# Reading a nanobody's interface with Cas2

The target is the CRISPR-associated endoribonuclease Cas2: MAQGRKRYLVAYDIRDSKRLRKVHKTMLGYGWSMQYSVFICDLDVMELIAMKTELAEIIHHAEDSIAMIDIGDPSQRGSGCFQFMGAAIPLPTSGPVIL

The starting nanobody, numbered sequentially along its chain: EVQLVESGGGLVQPGGSLRLSCAASGFTFDDYPMSWVRQAPGKGLEWIGRIYLLHAALYNPSLKSLVTISRDNSKNTLYLQMNSLRAEDTATYYCARVRPGGGSYSYGSIGALDYWGQGTTVTVSS

Modelled complex:
């Protein structure tokens, strides 16, 4: 069941404050917040479909936008591809727990 | 204090149907994905499914035709509908909360579950 997971960077621009709060709450069920409207999500195909389905019920399809960027296998793409300026952003660990 | 209380278990005949409930308290229910897990006598834990914050649900493929997970966020209640029950569905059924950041775990991973109910027992027998 864990096989085939990809790490996604999910960024959204929601033009209504009520919809924005609901999108943010929904995204907390699928991943970690890097910024208010930017998430890291480790998802397989089924989880990606579930997330897309729930987001589609919230957004205004003509006004809102969501970008989902496949940034690779989480076991091979840890925090090394990110650079931050300003406040430190904790990133989720990828892959198996190290003993 | 997080509490999850399952109910609705009991004796049911083969081919029958049953709906289990899980009453949640002590946390903001609609902010968390939830899961159902079962354990047959003498067996290991078997993941049934996960429901996300609205109504999207993912299921164990071997159980998908038998079960439907739903939630009523206004009542802080998680449901498991089971149909066409067989003797092999005899088990203790647990509801569990997906912990914060549980999206880093596969939807079938038990490790993503931080709080569990006490379970409700379903017996499928003639």

Nothing here is measured in a lab: structures and outcomes alike are a computer model's predictions.

## CDR1 and the middle of CDR3

What does P33Q do in the binder's CDR1 loop? It is predicted to be damaging, so the start remains the running best. Pro33 rests against target Gly29, whereas the model cannot place the glutamine variant with confidence. Proline's compact, rigid ring may suit this close approach to a helix.

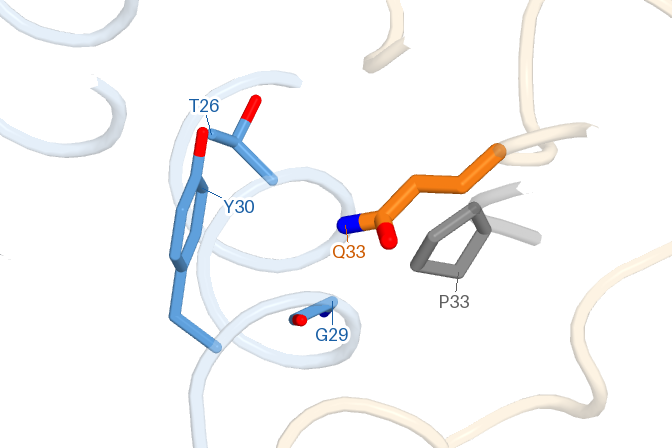
P33Q near target Thr26, Gly29 and Tyr30, with the old side chain gray, the new one orange and target residues blue. In every panel, a dashed line is a polar contact in that particular model; the description keeps to bonds found in a majority of the models.

How does S104R, a long, positive side chain in CDR3, fare? This variant is predicted to bind more tightly and becomes the running best. Ser104 touches target Trp32 and hydrogen-bonds through its backbone to target Arg5. Arg104 keeps only the Trp32 contact, while binder Leu54 gains contact with target Glu57. These changes do not clearly explain the gain.

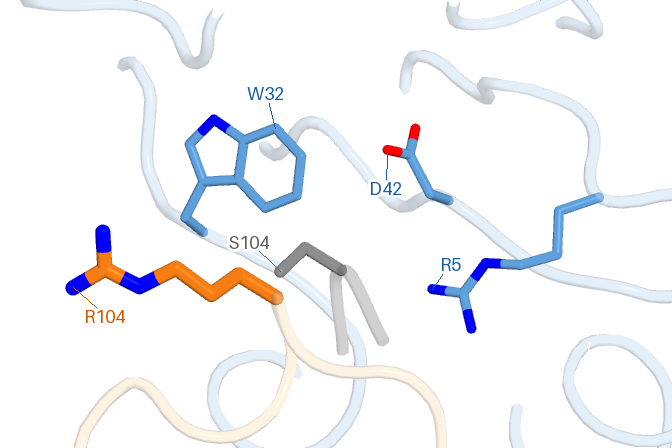
S104R beside target Arg5, Trp32 and Asp42.

What about its neighbor, with G103L? By the model, binding becomes less likely, and glycine stays. Gly103 makes a backbone-to-backbone hydrogen bond with target Leu28. Leucine instead bonds through its backbone to target Arg5 and lies against Gly29, Tyr30 and Trp32, while binder Tyr107 loses its backbone bond to target Glu47. The added packing may come at the price of a rearranged loop.

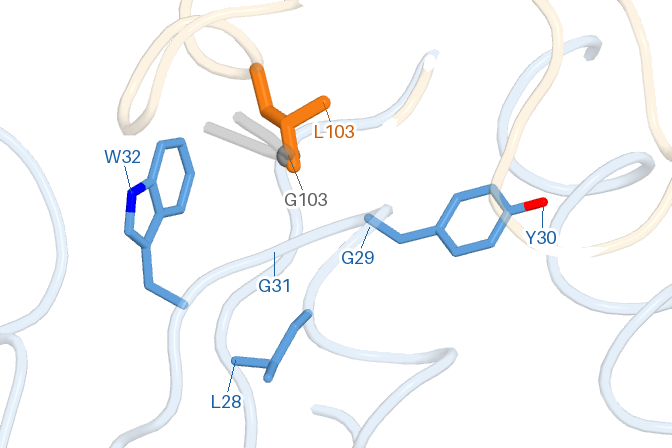
G103L with target Leu28, Gly29, Tyr30 and Trp32.

And an aromatic ring earlier in CDR3, with G101Y? The prediction is weaker binding, so the mutation is dropped. Gly101 only grazes target Leu28, whereas tyrosine settles against target Leu28 and Trp32. The contacts alone do not explain the loss, though glycine may allow a backbone shape that tyrosine resists.

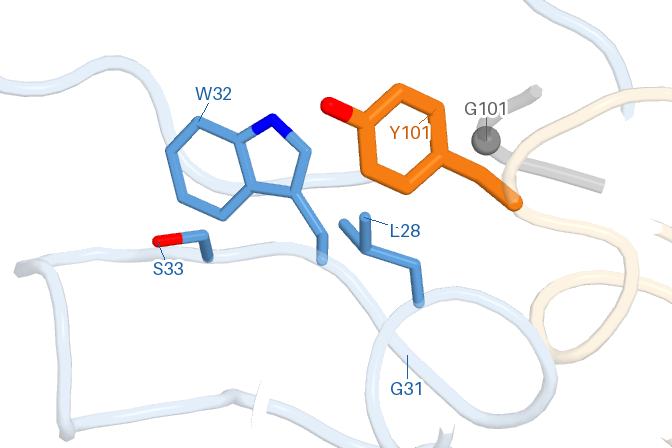
G101Y with target Leu28, Gly31, Trp32 and Ser33.

## Binder positions 54, 106 and 31

What follows when L54A shortens a CDR2 side chain? The mutation is predicted to be damaging and is not kept. Alanine preserves Leu54's backbone hydrogen bond to target Glu54 but gives up its packing against Glu54 and Glu57. Binder His55 and Ala56 also lose their backbone bonds to target Glu54, although binder Arg104 reaches target Val97. Leucine's bulk probably helps seat the loop.

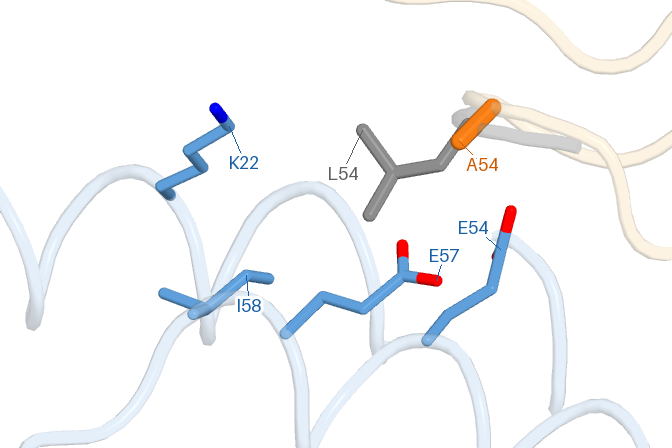
L54A among target Lys22, Glu54, Glu57 and Ile58.

What does S106W, a much larger side chain in CDR3, bring? It is predicted to be advantageous and joins Arg104 in the running best. Ser106 touches only target Arg5. Tryptophan spreads across target Met1, Ala2 and Arg5, and hydrogen-bonds to Asp44 and the backbone of Met1. That broader coverage seems to outweigh binder Leu54's lost contact with target Glu57.

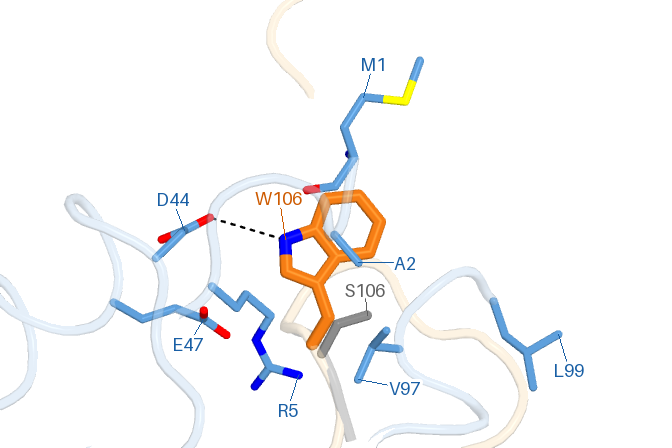
S106W with target Met1, Ala2, Arg5 and Asp44.

How does tryptophan do in CDR1, as D31W? The model makes this variant less likely to bind, so aspartate remains. Asp31 both touches target Lys25 and forms a salt bridge with it, and tryptophan retains only the touch. Binder Asp30 takes up a bridge to that lysine, and binder Ser109 bonds to the backbone of target Leu99, but these apparently do not compensate.

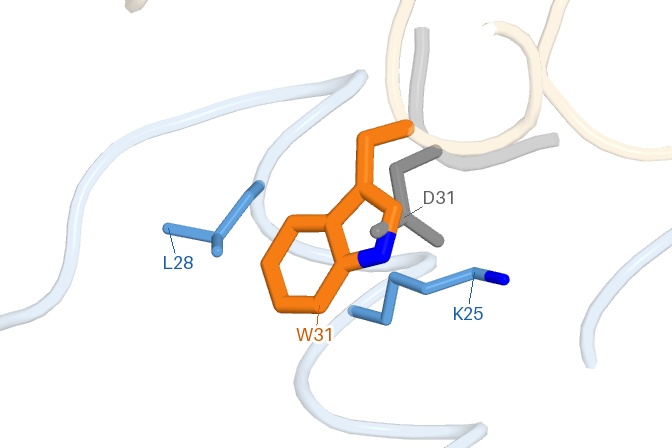
D31W beside target Lys25 and Leu28.

What if CDR2 takes a small polar residue, through L54S? Predicted binding is far weaker, and the running best stands. There, Leu54 nestles against target Lys22, Glu54 and Ile58, with its backbone bonded to Glu54. The serine variant has no reliable modelled placement, so a loss of nonpolar packing is only a plausible explanation.

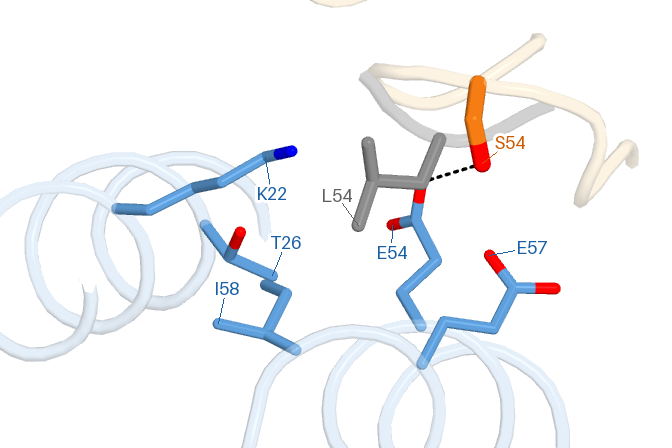
L54S among target Lys22, Thr26, Glu54 and Ile58.

And L54N, polar but closer to leucine in size? It is predicted to be severely damaging and is set aside. Asparagine keeps the backbone bond and contact with target Glu54 but loses Lys22 and Ile58, and binder Tyr52 parts from target Gly29. This suggests that the site needs hydrophobic character as well as bulk.

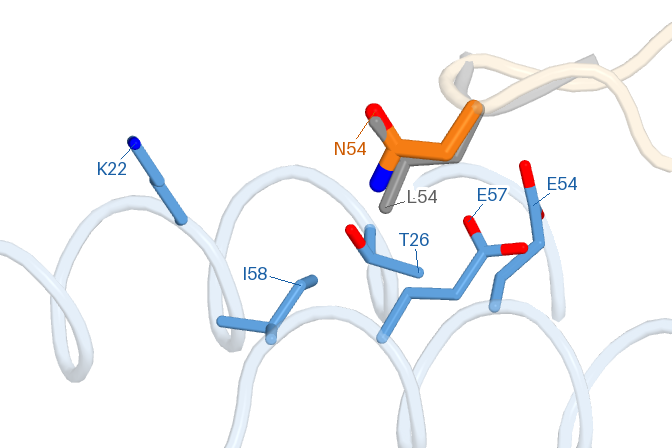
L54N among target Lys22, Thr26, Glu54 and Ile58.

## CDR3 around target Arg5

What happens when R104G removes a CDR3 side chain altogether? The model predicts tighter binding, and Gly104 with Trp106 becomes the running best. Arg104, in the Trp106 background, bonds through its backbone to target Arg5, and glycine does likewise. The gains lie nearby: binder Gly101 forms a backbone hydrogen bond to target Trp32, and binder Tyr105 leans against that same residue. Glycine's flexibility may let its neighbors settle.

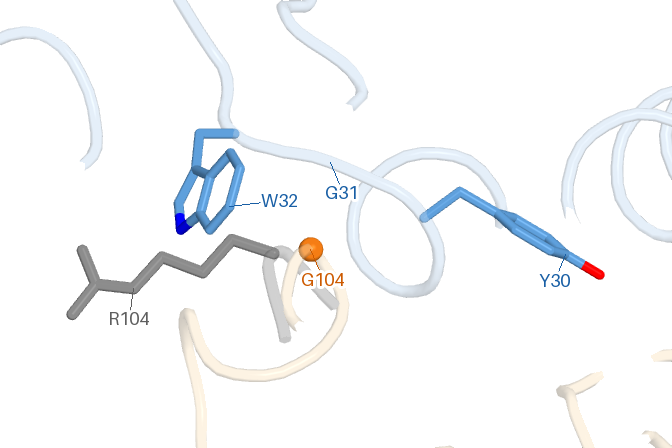
R104G near target Tyr30, Gly31 and Trp32.

What does glycine do two residues along, as W106G? This variant is far less likely to bind, by the model, so tryptophan stays. Trp106 covers target Met1, Ala2 and Arg5 and bonds to the Met1 backbone, whereas glycine merely brushes target Arg5 and Glu47. Binder Gly101 also loses its bond to target Trp32, suggesting that the large ring steadies the wider loop.

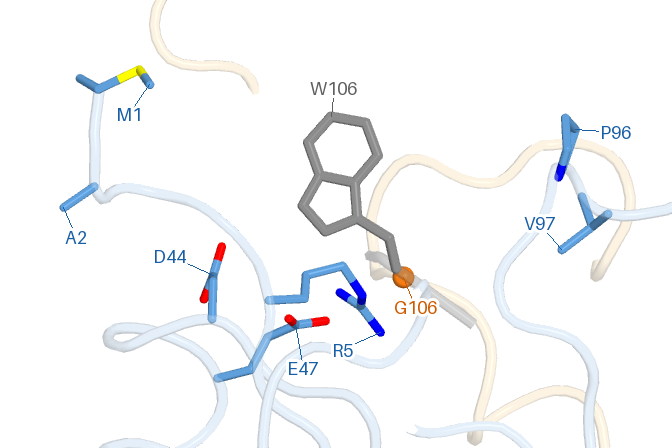
W106G with target Met1, Ala2, Arg5 and Glu47.

## CDR2 and the target's helices

What comes of removing a hydroxyl with Y52F? Binding is predicted to weaken, and tyrosine is retained. Tyr52 lies against target Gly29 and Tyr30, but phenylalanine meets only Tyr30. Binder Leu54 loses target Lys22 and binder Leu58 loses target Ala50, while binder His55 gains packing and a hydrogen bond with target Glu57. The hydroxyl has no evident target partner, so it may act by positioning the loop.

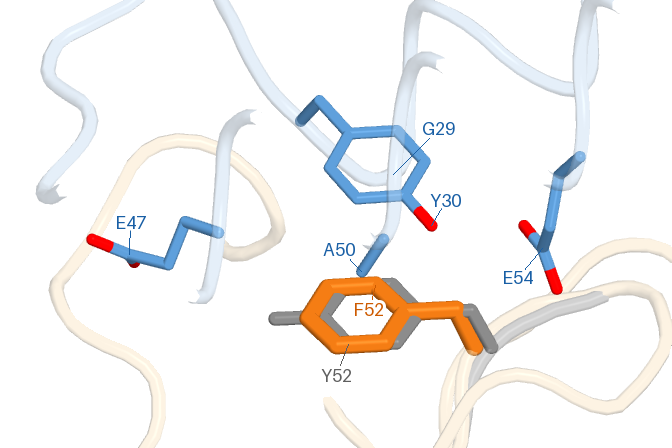
Y52F with target Gly29, Tyr30, Ala50 and Glu54.

How does L53Y, an aromatic ring next door, compare? The variant is predicted to bind much more weakly and is dropped. Leucine and tyrosine both contact target Lys25, and the only loss is between binder Leu54 and target Lys22. The ring may nudge its neighbor aside, but the contacts hardly explain so large an effect.

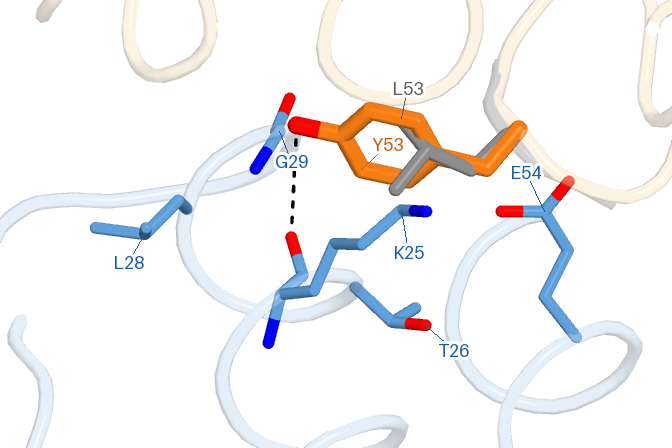
L53Y near target Lys25, Thr26, Leu28 and Gly29.

What does L54A do now that the binder carries Gly104 and Trp106? The predicted damage is large this time, and leucine stays. Alanine again holds the backbone bond to target Glu54, but forfeits leucine's packing against Lys22, Glu54 and Ile58. Together with serine and asparagine, it points to a need for a sizeable nonpolar side chain.

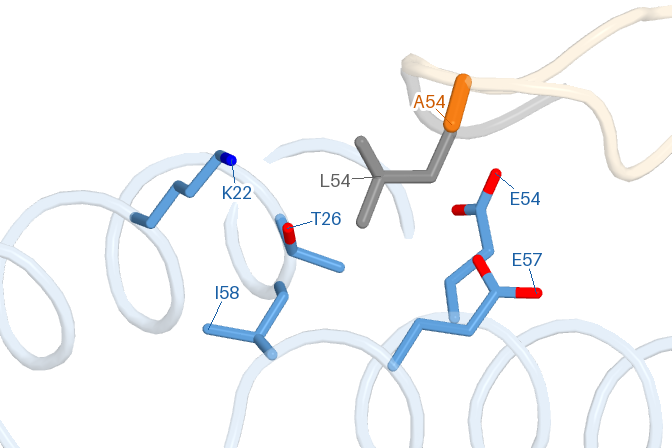
L54A with target Lys22, Thr26, Glu54 and Ile58.

## CDR3 and the target's N-terminal region

What if W106I trades the ring for a branched hydrophobic side chain? By the model, binding is far less likely, and the running best is unchanged. Isoleucine touches target Ala2 but lacks tryptophan's hold on Met1 and Arg5. CDR2 shifts too: binder Leu54 exchanges target Lys22 and Ile58 for Glu57, and target Ala50 meets binder Tyr52 in place of Leu58. Hydrophobicity alone seems unable to replace tryptophan's broad surface.

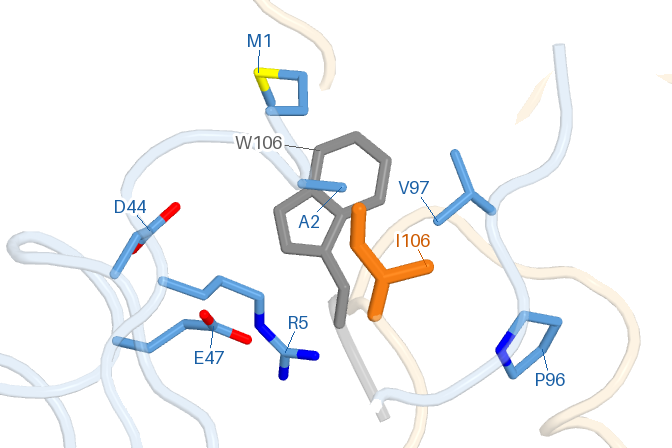
W106I with target Met1, Ala2, Arg5 and Asp44.

How does the loop respond to a negative charge, with G104E? The mutation is predicted to be strongly damaging and is discarded. The backbone bond to target Arg5 survives, and binder Trp106 gains a bond to target Asp44, but binder Gly101 and Tyr105 both let go of target Trp32. Size cannot be the whole story at this position, since arginine outranks serine earlier. Charge and loop shape may both contribute.

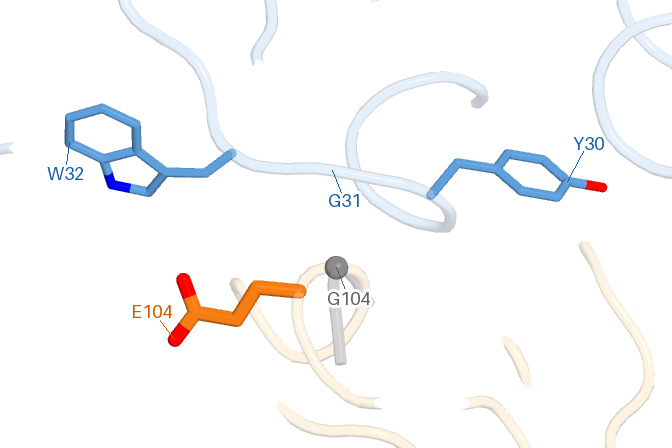
G104E near target Tyr30, Gly31 and Trp32.

And glutamate farther along CDR3, as G108E? Far weaker binding is predicted, so glycine is kept. Gly108 has no consistent target contact, whereas glutamate forms a salt bridge with target Arg5. However, binder Gly104 and Gly101 lose their backbone bonds to target Arg5 and Trp32, respectively, and binder Leu58 leaves target Ala50. Even with binder Tyr105 reaching target Val97, the new charge pair appears to disrupt more than it adds.

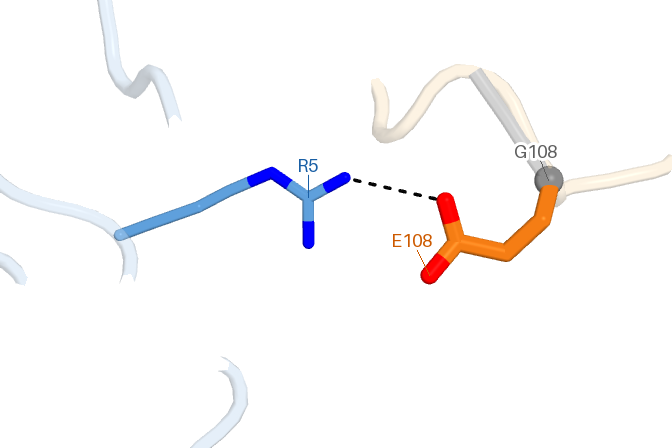
G108E beside target Arg5.

## The whole interface

The best design overall carries S104G/S106W and, by the model, is far more likely to bind than the start, with a confidently predicted interface: EVQLVESGGGLVQPGGSLRLSCAASGFTFDDYPMSWVRQAPGKGLEWIGRIYLLHAALYNPSLKSLVTISRDNSKNTLYLQMNSLRAEDTATYYCARVRPGGGGYWYGSIGALDYWGQGTTVTVSS

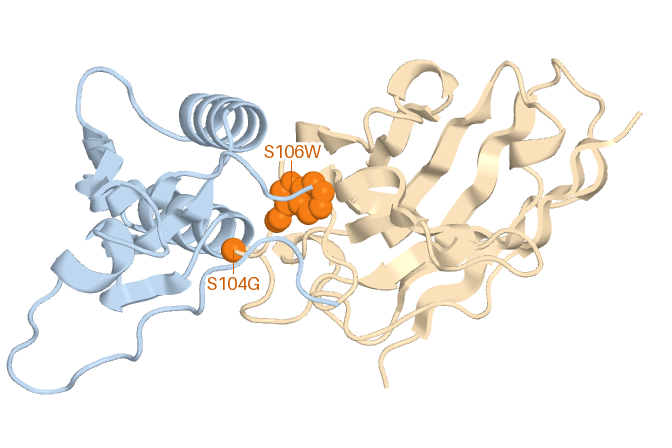
The whole complex, with the target pale blue, the binder pale orange and the side chains that differ from the start as orange spheres.

So what does Cas2 want from a binder? Along its helices, the predictions favor binder Asp31 paired with target Lys25, and Tyr52, Leu53 and Leu54 in CDR2. Leu54 supplies nonpolar bulk against target Lys22 and Ile58, while the backbone of binder residues 54 to 56 bonds to target Glu54. Binder Leu58 and Tyr107 contact target Glu47, though no trial varies them.

In CDR3, the predictions favor a broad tryptophan at 106 against the target's N-terminus, and glycines at 101, 103, 104 and 108. These probably let the backbone reach target Arg5 and Trp32, and let binder Tyr105 rest on target Trp32 and Ile98.

The predictions argue against small or polar residues at binder position 54, tyrosine at 53, glutamine in place of Pro33, and bulky or acidic replacements for those glycines, even when they offer a new contact.